# Mutations at the interface between a nanobody and GfcR

The surface considered here belongs to GfcR, a transcriptional regulator from *Archaeoglobus fulgidus*. It is formed by helices and adjoining loops, and it mixes acidic side chains with nonpolar ones. The binder is a nanobody of 122 residues. All structures and binding outcomes described below are computed predictions, and none comes from an experiment.

Target sequence: MTKIETLVERARRLKEKGLTTEEIADELNVSRETALWLITRVGETPPSDIYVEWRELTKPSRLRLVAMAMADMIVSEVKEDIEVVVGIATSGIPLAAMVAEELGCEFTIYYPRKFKTDEEKPKGGILSENFARVSGKKCAIVDDITSTGRSIKEAIEVIEANDGKAVCAAVIVNKRGGNEIEGIPLLSMLKILRI

Starting nanobody: QVQLQESGGGLVQAGGSLRLSCAASGTISKQKAMGWYRQAPGKEREFVATISSGGRTIYADSVKGRFTISRDNAKNTVYLQMNSLKPEDTAVYYCAVLRLPRLVGPSGVDYWGQGTQVTVSS

A model of the two together, with the target as the first chain:
Amino acid sequence: MTKIETLVERARRLKEKGLTTEEIADELNVSRETALWLITRVGETPPSDIYVEWRELTKPSRLRLVAMAMADMIVSEVKEDIEVVVGIATSGIPLAAMVAEELGCEFTIYYPRKFKTDEEKPKGGILSENFARVSGKKCAIVDDITSTGRSIKEAIEVIEANDGKAVCAAVIVNKRGGNEIEGIPLLSMLKILRI
Amino acid sequence: QVQLQESGGGLVQAGGSLRLSCAASGTISKQKAMGWYRQAPGKEREFVATISSGGRTIYADSVKGRFTISRDNAKNTVYLQMNSLKPEDTAVYYCAVLRLPRLVGPSGVDYWGQGTQVTVSS
């Protein structure tokens, strides 16, 4: 069985469980276009994309070491003290909690709009009401992988709309490119460069 | 820019005690830690103890139970109380500022002091 066929099977299983195309894209860390192709297989070739398999790092003892390295990167590059770490749901949540522990601060969760189940379709995502508040706080945004940066951009806007200050964003893998997003540093442990 | 000045080293008999002090000039971020390292002749510099701004401490196994690190945040000063000293504790002791309390390898150190000699005679 090829690597693409294995990914197709995973995407189909997720669809059978009731996930939307966007949720499948997020779960597999691929573009929406790639997720749609995996589900439907319309066309002879897949979209140009990079799948990052990072499962070996999700084991808690290893993820903690990744979080320590990310916290070191944040403290090294950002002069302001971080008061709240904001994890991008869902894959960024465990990482954010561990980074916050290393920095000695609180954390919260940003739920992108695709996770909202309200009767009315909201315009953007929300910050969790069950964790730290961002008002008056300097915030670091944390995620595992970023492709377009859309969720990070939305999180910055929501944090600032709630009277917080987004100081930086940090990711394990940067598929987007660049060292800045919405006027703040975008810190990356690994960058994907097309040459 | 942070400068670190150690004091309190000297010669002491085995089983004795010393108290080291390290005063820091300049501002240290709340997220950084202060700590002590030591280097015996011909050996690599090794971690001894660290303390966060909130008072959380980490000790090397070789000194646990004998050494106590403490901190006076108002004075920007860290102390190392060394009890039950052994000849193998003989080293130059360095004060340090670390980027994170748990990142205790030497590469995690932003600033080093000049060092103070501790000699433990048998």
């Amino acid at each position: 069985m090829t690597k693409i066929e294995t990914l197709v099977e995973r995407a189909r299983r997720l669809k059978e469980k009731g996930l939307t195309t966007e949720e499948i894209a997020d779960e597999l860390n691929v573009s929406r276009e790639t997720a749609l192709w995996l589900i439907t297989r319309v066309g002879e070739t897949p979209p140009s994309d990079i799948y990052v398999e990072w499962r070996e790092l999700t084991k808690p003892s290893r993820l903690r070491l990744v979080a320590m390295a990310m916290a070191d990167m944040i403290v090294s590059e950002v002069k302001e003290d971080i008061e709240v770490v904001v994890g991008i749901a869902t894959s960024g949540i465990p990482l954010a909690a561990m980074v916050a522990e290393e920095l000695g601060c609180e954390f919260t969760i940003y739920y992108p709009r695709k996770f909202k189940t309200d009767e009315e379709k909201p315009k953007g995502g929300i910050l969790s009401e069950n964790f730290a508040r961002v008002s008056g706080k300097k915030c670091a945004i944390v995620d595992d992988i970023t492709s377009t940066g859309r969720s990070i951009k939305e999180a910055i806007e929501v944090i600032e709309a709630n009277d917080g200050k987004a100081v930086c964003a940090a990711v394990i893998v940067n598929k987007r490119g660049g060292n800045e997003i919405e006027g703040i540093p975008l810190l990356s442990m690994l960058k994907i460069l097309r040459i | 820019q942070v400068q670190l000045q150690e004091s309190g080293g000297g010669l002491v008999q085995a089983g004795g005690s010393l108290r080291l002090s390290c005063a820091a000039s300049g501002t240290i971020s709340k997220q950084k830690a202060m700590g002590w390292y030591r280097q015996a002749p011909g050996k690599e510099r090794e971690f001894v103890a660290t303390i966060s701004s909130g008072g959380r401490t980490i000790y090397a196994d070789s000194v646990k139970g004998r050494f106590t690190i403490s901190r006076d945040n108002a004075k920007n000063t860290v102390y190392l109380q060394m009890n039950s000293l052994k000849p193998e504790d003989t080293a130059v002791y360095y004060c340090a500022v670390l980027r994170l309390p748990r990142l205790v390898g030497p590469s995690g150190v932003d600033y080093w002091g000049q060092g103070t000699q501790v000699t433990v005679s048998s």

Residues are numbered sequentially along each chain, not by an antibody numbering scheme. Every mutation is in the nanobody, within its binding loops CDR1, CDR2 and CDR3. Each design is made from, and compared with, the best one so far, called the working design.

## 1. Positions 31, 101 and 102

The first design has asparagine in place of Gln31 in CDR1, with phenylalanine in place of Pro101 and serine in place of Arg102 in CDR3. The old residues have no assignable contacts, because the starting nanobody cannot be placed reliably on GfcR. Predicted binding is much stronger, and this becomes the working design.

Asn31 lies against the target's Ile82 and Leu103 and hydrogen-bonds to their backbone. Ser102 rests on the target's Met68 and hydrogen-bonds to Arg64 and Glu102, while Phe101 only brushes Glu101 and Glu102. Short polar side chains may let both loops approach closely, although no single mutation can be credited.

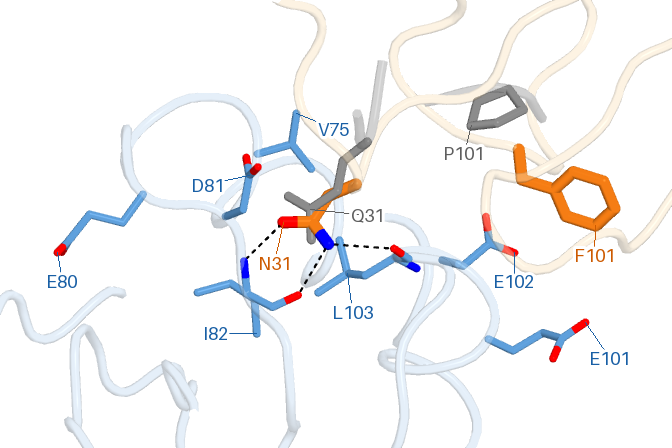
Asparagine in place of Gln31 and phenylalanine in place of Pro101, with old side chains in gray, new ones in orange, and target residues including Ile82, Glu102 and Leu103 in blue. The close-ups each come from a single predicted structure, whose polar contacts are dashed; the text follows the consensus of the predictions, so the two can differ.

## 2. Positions 29, 31 and 100

This design carries histidine in place of Ser29, serine in place of Asn31 and lysine in place of Leu100. On the target, Ser29 hydrogen-bonds to Asp81, Asn31 holds the backbone of Ile82 and Leu103, and Leu100 covers Met68, Ala71 and Asp72. The variant is predicted to bind far worse and has no dependable placement. Burying lysine's charge on a partly nonpolar patch may be costly, but either CDR1 mutation could also be responsible.

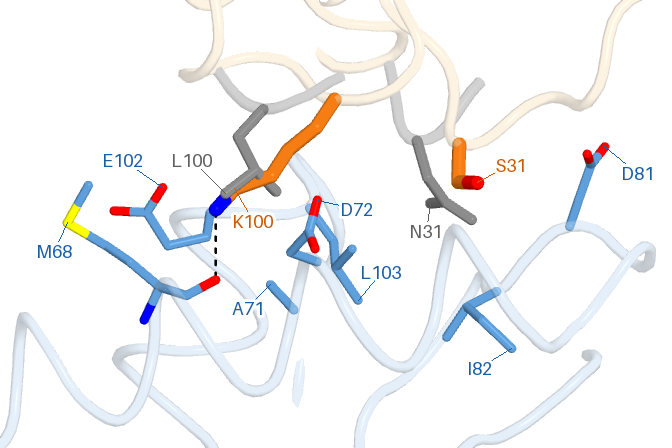
Serine in place of Asn31 and lysine in place of Leu100, near the target's Met68, Ala71, Asp72, Ile82 and Leu103.

## 3. Positions 31, 99 and 102

Isoleucine in place of Asn31 comes with asparagine in place of Arg99 and tyrosine in place of Ser102. Besides Asn31's backbone bonds, this affects Arg99's salt bridge to the target's Asp72 and Ser102's bonds to Arg64 and Glu102. The set is expected to hurt binding severely, and the complex becomes uncertain. Isoleucine's side chain cannot hydrogen-bond and asparagine has no charge, so several losses probably combine.

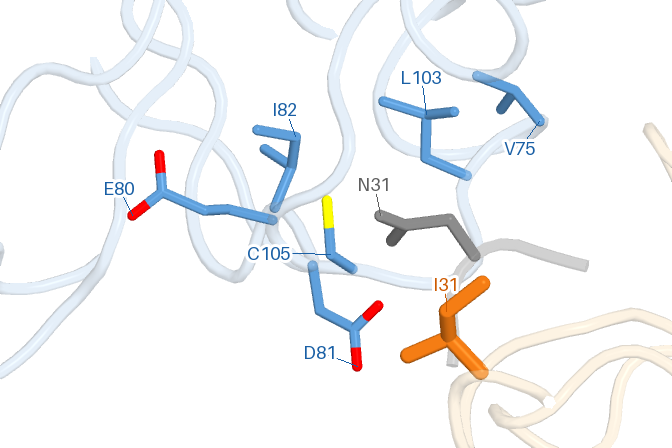
Isoleucine in place of Asn31, overlaid on the earlier pose beside the target's Ile82 and Leu103.

## 4. Position 29

The sole mutation is aspartate in place of Ser29, whose partner is the target's Asp81. It is predicted to diminish binding sharply, leaving no trustworthy binding arrangement. The likely cause is that a neutral hydrogen-bond donor gives way to a carboxylate, which would repel Asp81.

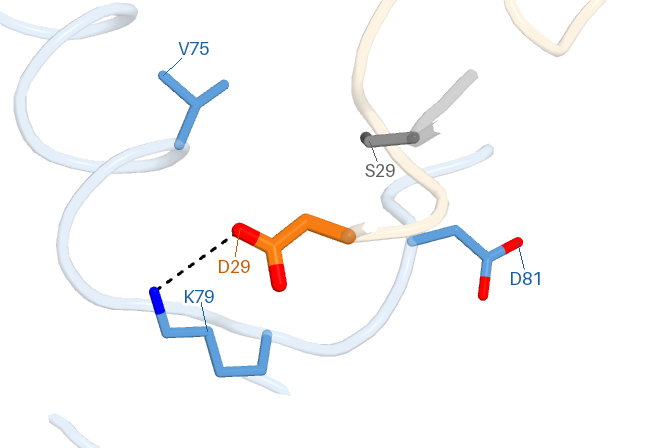
Aspartate in place of Ser29, with the target's Val75, Lys79 and Asp81.

## 5. Position 103

In CDR3, tyrosine is put in place of the nanobody's Leu103, which only grazes the target's Met68. This design is predicted to bind better and becomes the working design. Tyr103 touches Met68 just as lightly, so the contacts do not explain the gain.

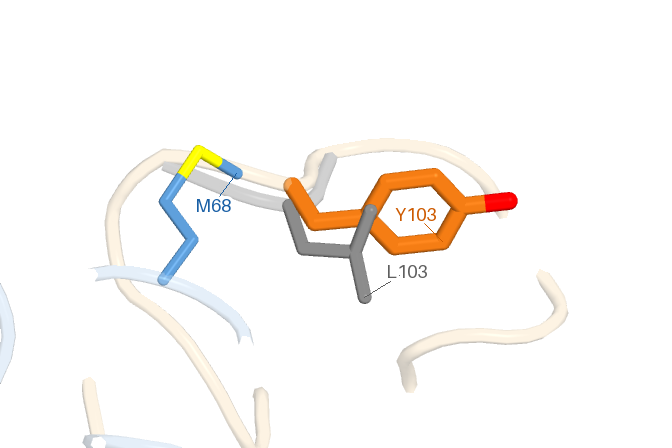
Tyrosine in place of the nanobody's Leu103, beside the target's Met68.

## 6. Positions 31, 52 and 103

Here threonine stands in place of both Asn31 and CDR2's Ser52, and phenylalanine in place of Tyr103. Asn31 is bonded to the target's backbone, whereas Ser52 and Tyr103 merely skim Gly104 and Met68, respectively. Predicted binding is far weaker, with no settled orientation. Position 31 is the main suspect, as it has the most contact to lose and threonine is shorter and branched near the backbone, but its effect is not isolated.

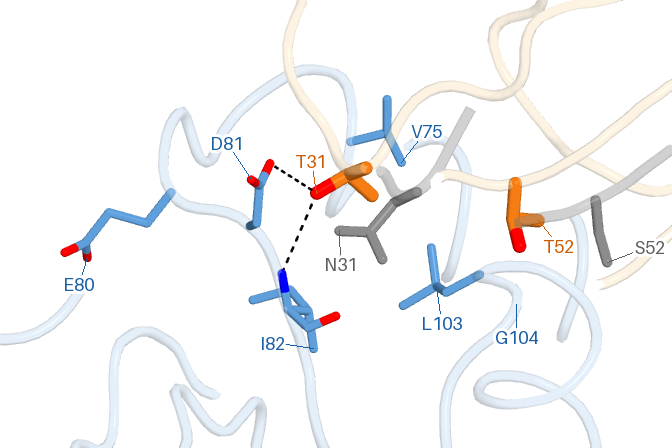
Threonine in place of Asn31 and of Ser52, near the target's Ile82, Leu103 and Gly104.

## 7. Positions 52 and 105

Asparagine in place of Ser52 is paired with proline in place of Gly105 in CDR3. Ser52 has slight contact with the target's Gly104, and Gly105 has no lasting partner. The pair is predicted to boost binding, and both mutations enter the working design.

Asn52 hydrogen-bonds to the backbone of the target's Glu101 and lies against Gly104. The nanobody's Gly54 gains a backbone-to-backbone bond with Gly104 as Ser53 loses its bond there, and Leu100 now reaches the target's Glu102. Asparagine's extra length may seat CDR2 better. Pro105 still makes no consistent contact, though it could contribute by stiffening CDR3.

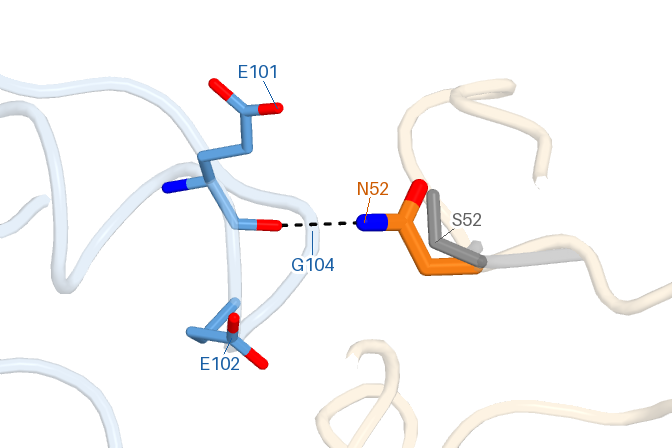
Asparagine in place of Ser52, with the target's Glu101, Glu102 and Gly104.

## 8. Position 31

Glycine in place of Asn31 removes the side chain lying between the target's Ile82 and Leu103. The predicted result is much weaker binding. Gly31 forms a backbone hydrogen bond to the target's Asp81, but the nanobody's Ser29 and Lys30 lose theirs. Since this mutation stands alone, it suggests that Asn31 both grips the target and positions the rest of CDR1.

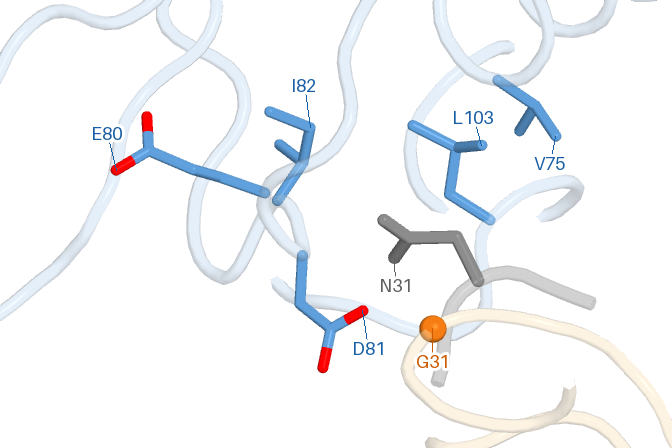
Glycine in place of Asn31, near the target's Asp81, Ile82 and Leu103.

## 9. Positions 31 and 32

Aspartate in place of Asn31, the partner of the target's Ile82 and Leu103, accompanies arginine in place of Lys32, which rests on Val75. These mutations are expected to hurt greatly, and no convincing complex emerges. Aspartate keeps asparagine's shape but cannot donate hydrogen bonds to backbone carbonyls, and it brings negative charge near the target's Glu80 and Asp81. That is a plausible cause, although Arg32 may share the blame.

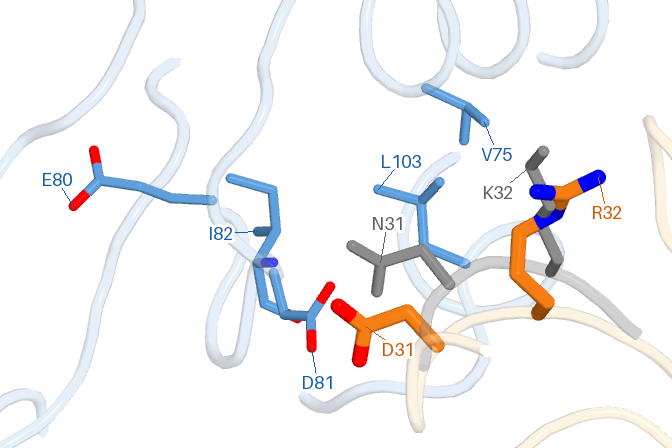
Aspartate in place of Asn31 and arginine in place of Lys32, overlaid on the earlier pose near the target's Val75, Asp81 and Ile82.

## 10. Positions 31 and 100

This design has tyrosine in place of both Asn31 and Leu100. The former contacts the target's Ile82 and Leu103, and the latter Ala71, Asp72 and Glu102. It is predicted to bind much worse, and its position on GfcR is unresolved. Either ring may be too large for such closely fitted sites.

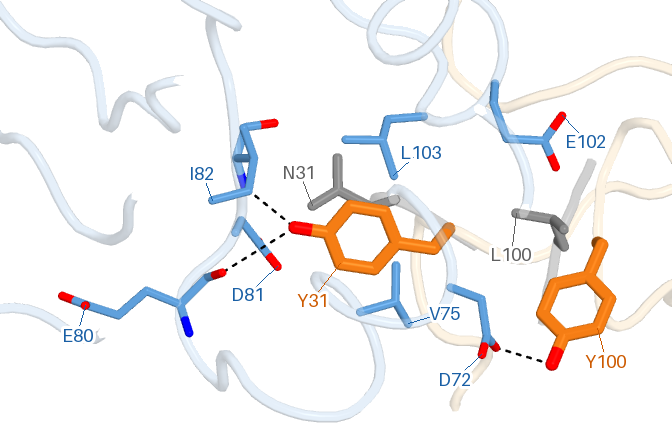
Tyrosine in place of Asn31 and of Leu100, with the target's Asp72, Ile82, Glu102 and Leu103.

## 11. Positions 31, 53 and 54

Glycine in place of Asn31 is combined with alanine in place of Ser53 and tyrosine in place of Gly54. Asn31 binds the target's Ile82 and Leu103, while Ser53 grazes Gly104 and Gly54 pairs with its backbone. Predicted binding falls steeply.

Tyr54 lies against the target's Cys105 and Glu106 and bonds to their backbone, and CDR3 gains hydrogen bonds to Ser76 and Glu102. However, Ala53 has no regular partner, Gly31 only skims the surface, and Lys30 and Lys32 release the target's Asp81 and Val75. The new contacts apparently cannot offset a loosened CDR1.

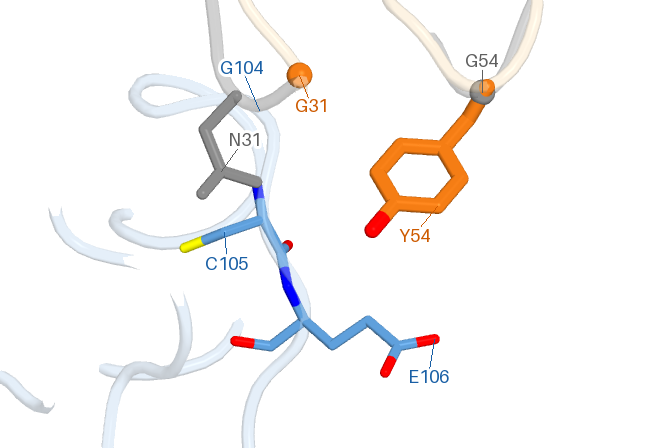
Glycine in place of Asn31 and tyrosine in place of Gly54, with the old binder overlaid on the new pose near the target's Gly104, Cys105 and Glu106.

## 12. Positions 31, 99 and 102

The mutations are leucine in place of Asn31, alanine in place of Arg99 and tyrosine in place of Ser102. The old residues bond to the target's Ile82 and Leu103, Asp72, and Glu102, respectively. The combination is predicted to diminish binding greatly, and no reliable structure results. Leucine resembles asparagine in size but is nonpolar, alanine cannot form a salt bridge, and tyrosine may crowd the target's Met68. Their effects cannot be separated.

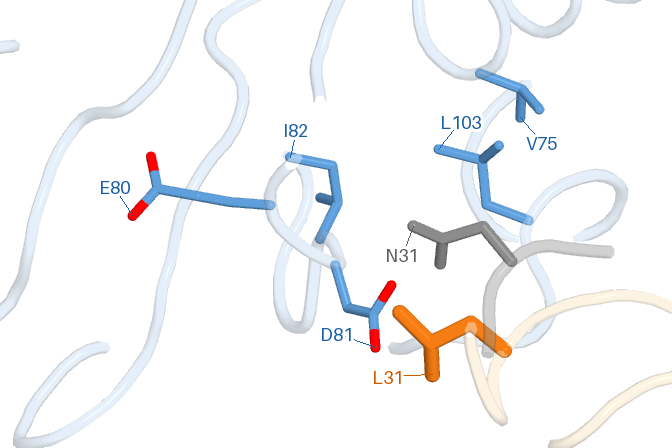
Leucine in place of Asn31, overlaid on the earlier pose beside the target's Ile82 and Leu103.

## 13. Positions 31 and 52

Arginine in place of Asn31 and serine in place of Asn52 alter two residues bonded to the target's backbone, one at Ile82 and Leu103, the other at Glu101. Binding is predicted to be far weaker.

Arg31 forms salt bridges with the target's Asp81 and Glu83, and Ser53, Arg99 and Phe101 of the nanobody gain hydrogen bonds. Yet Ser52 makes no lasting contact, and Lys30 and Lys32 again leave Asp81 and Val75. Exposed charge pairs seem a poor exchange for a close fit to the backbone.

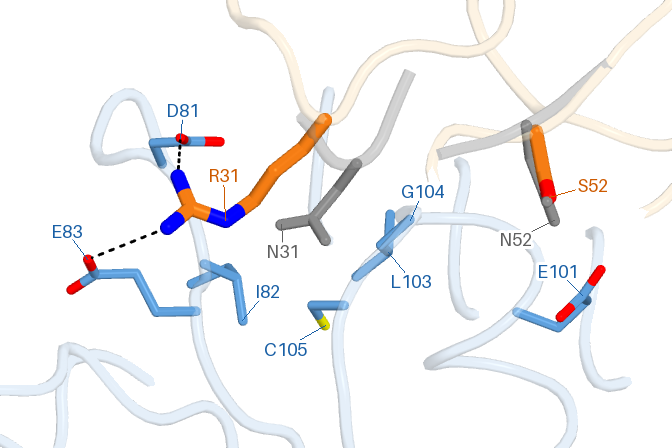
Arginine in place of Asn31 and serine in place of Asn52, with the old binder overlaid on the new pose near the target's Asp81, Glu83 and Glu101.

## 14. Positions 31 and 101

Tyrosine in place of Asn31, which contacts the target's Ile82 and Leu103, joins histidine in place of Phe101, which leans on the target's Glu102. The design is predicted to bind much worse.

His101 makes a backbone hydrogen bond to Glu102, but Tyr31 finds no steady partner. The nanobody's Lys32 moves from Val75 to Asp81 and Ile82, while Lys30 and Asn52 lose packing. This suggests that the ring does not fit asparagine's site, though histidine's share is unknown.

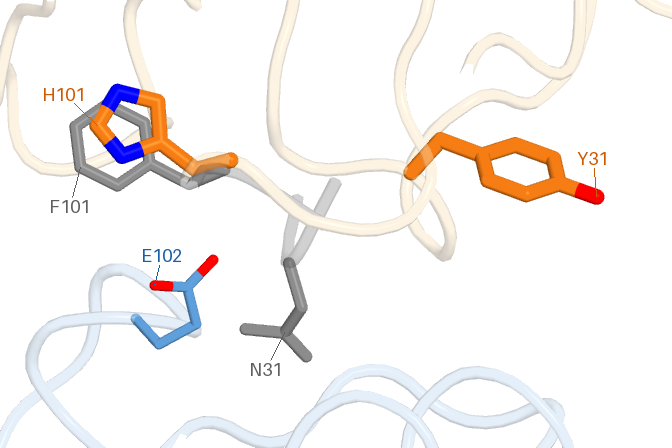
Tyrosine in place of Asn31 and histidine in place of Phe101, with the old binder overlaid on the new pose near the target's Glu102.

## 15. Position 100

Proline is introduced in place of Leu100, which spans the target's Ala71, Asp72 and Glu102. This single mutation is expected to hurt binding badly.

Pro100 keeps Ala71 and Asp72 but touches Val75 instead of Glu102. In CDR2, Asn52 and Gly54 lose the target's Gly104, although Ser53 gains a bond to it. The nanobody's Arg56 switches its salt bridge from Glu101 to Glu102, approaching the like-charged Arg64 of the target. The short, rigid residue probably shifts how the nanobody sits.

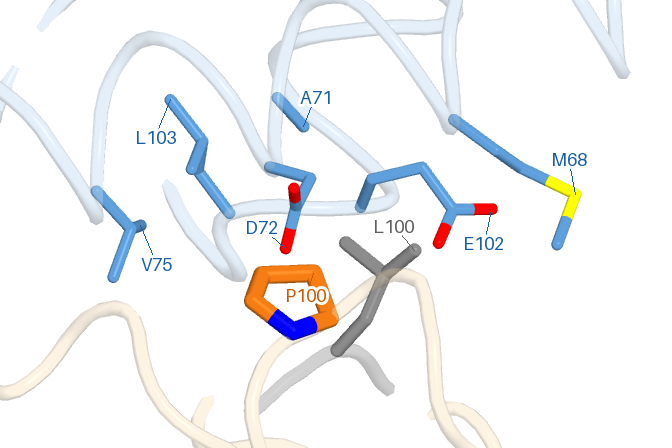
Proline in place of Leu100, with the target's Ala71, Asp72, Val75 and Glu102.

## 16. Positions 31, 101 and 102

Glutamine in place of Asn31, proline in place of Phe101 and arginine in place of Ser102 restore three starting residues. The outgoing residues contact the target's Ile82, Leu103, Glu102 and Met68. Predicted binding is far weaker, and the placement is again uncertain. Asn52, Tyr103 and Pro105 therefore appear unable to sustain the interface without the first set of mutations.

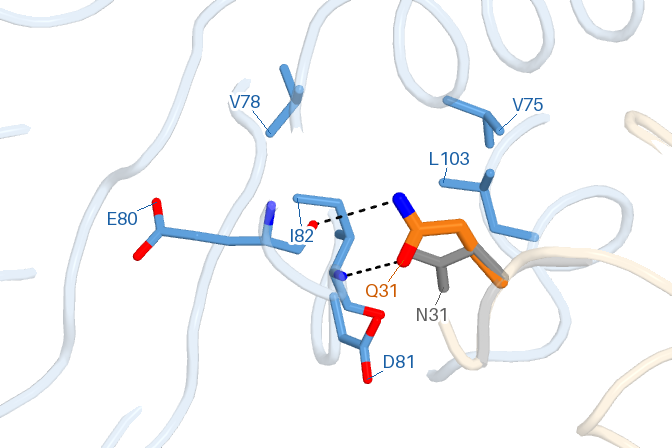
Glutamine in place of Asn31, near the target's Asp81, Ile82 and Leu103.

## What the predictions favor on this surface

Design 7 is the best overall, with a confidently modelled interface and much stronger predicted binding than the starting nanobody. It carries the mutations Asn31, Asn52, Phe101, Ser102, Tyr103 and Pro105.

Final nanobody: QVQLQESGGGLVQAGGSLRLSCAASGTISKNKAMGWYRQAPGKEREFVATINSGGRTIYADSVKGRFTISRDNAKNTVYLQMNSLKPEDTAVYYCAVLRLFSYVPPSGVDYWGQGTQVTVSS

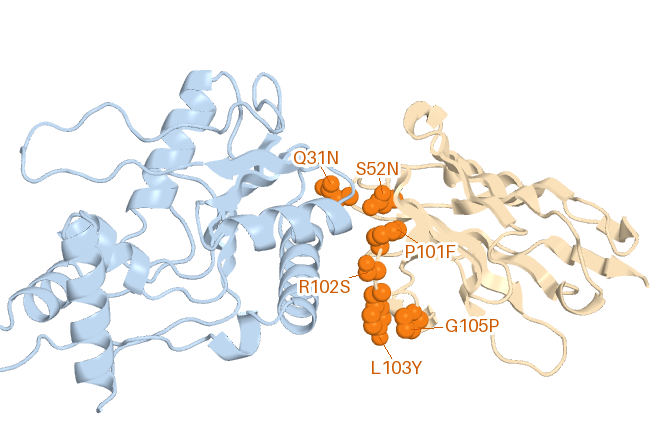
The whole final complex, with the target in pale blue, the nanobody in pale orange and side chains that differ from the start as orange spheres.

In CDR1, the predictions favor asparagine at position 31, a compact, neutral amide that bonds to the backbone of the target's Ile82 and Leu103. Every design replacing it has far weaker predicted binding, although only glycine is tested alone. Beside it, Ser29 and Lys30 engage the target's Asp81, and Lys32 covers Val75.

In CDR2, the favored arrangement has Asn52 and Gly54 bonded to the target's backbone at Glu101 and Gly104, with Arg56 pairing with Glu101. In CDR3, it has a positive Arg99 opposite the target's Asp72, an aliphatic Leu100 over Ala71, and Phe101 and a small, polar Ser102 against Glu102. Tyrosine is preferred to leucine at position 103, for reasons that remain unclear.

The predictions argue against an acidic residue at position 29, glycine at 31 and proline at 100. Less directly, they discourage bulky or charged replacements at 31 and 100, and any new contact gained at the expense of CDR1's close fit to the target.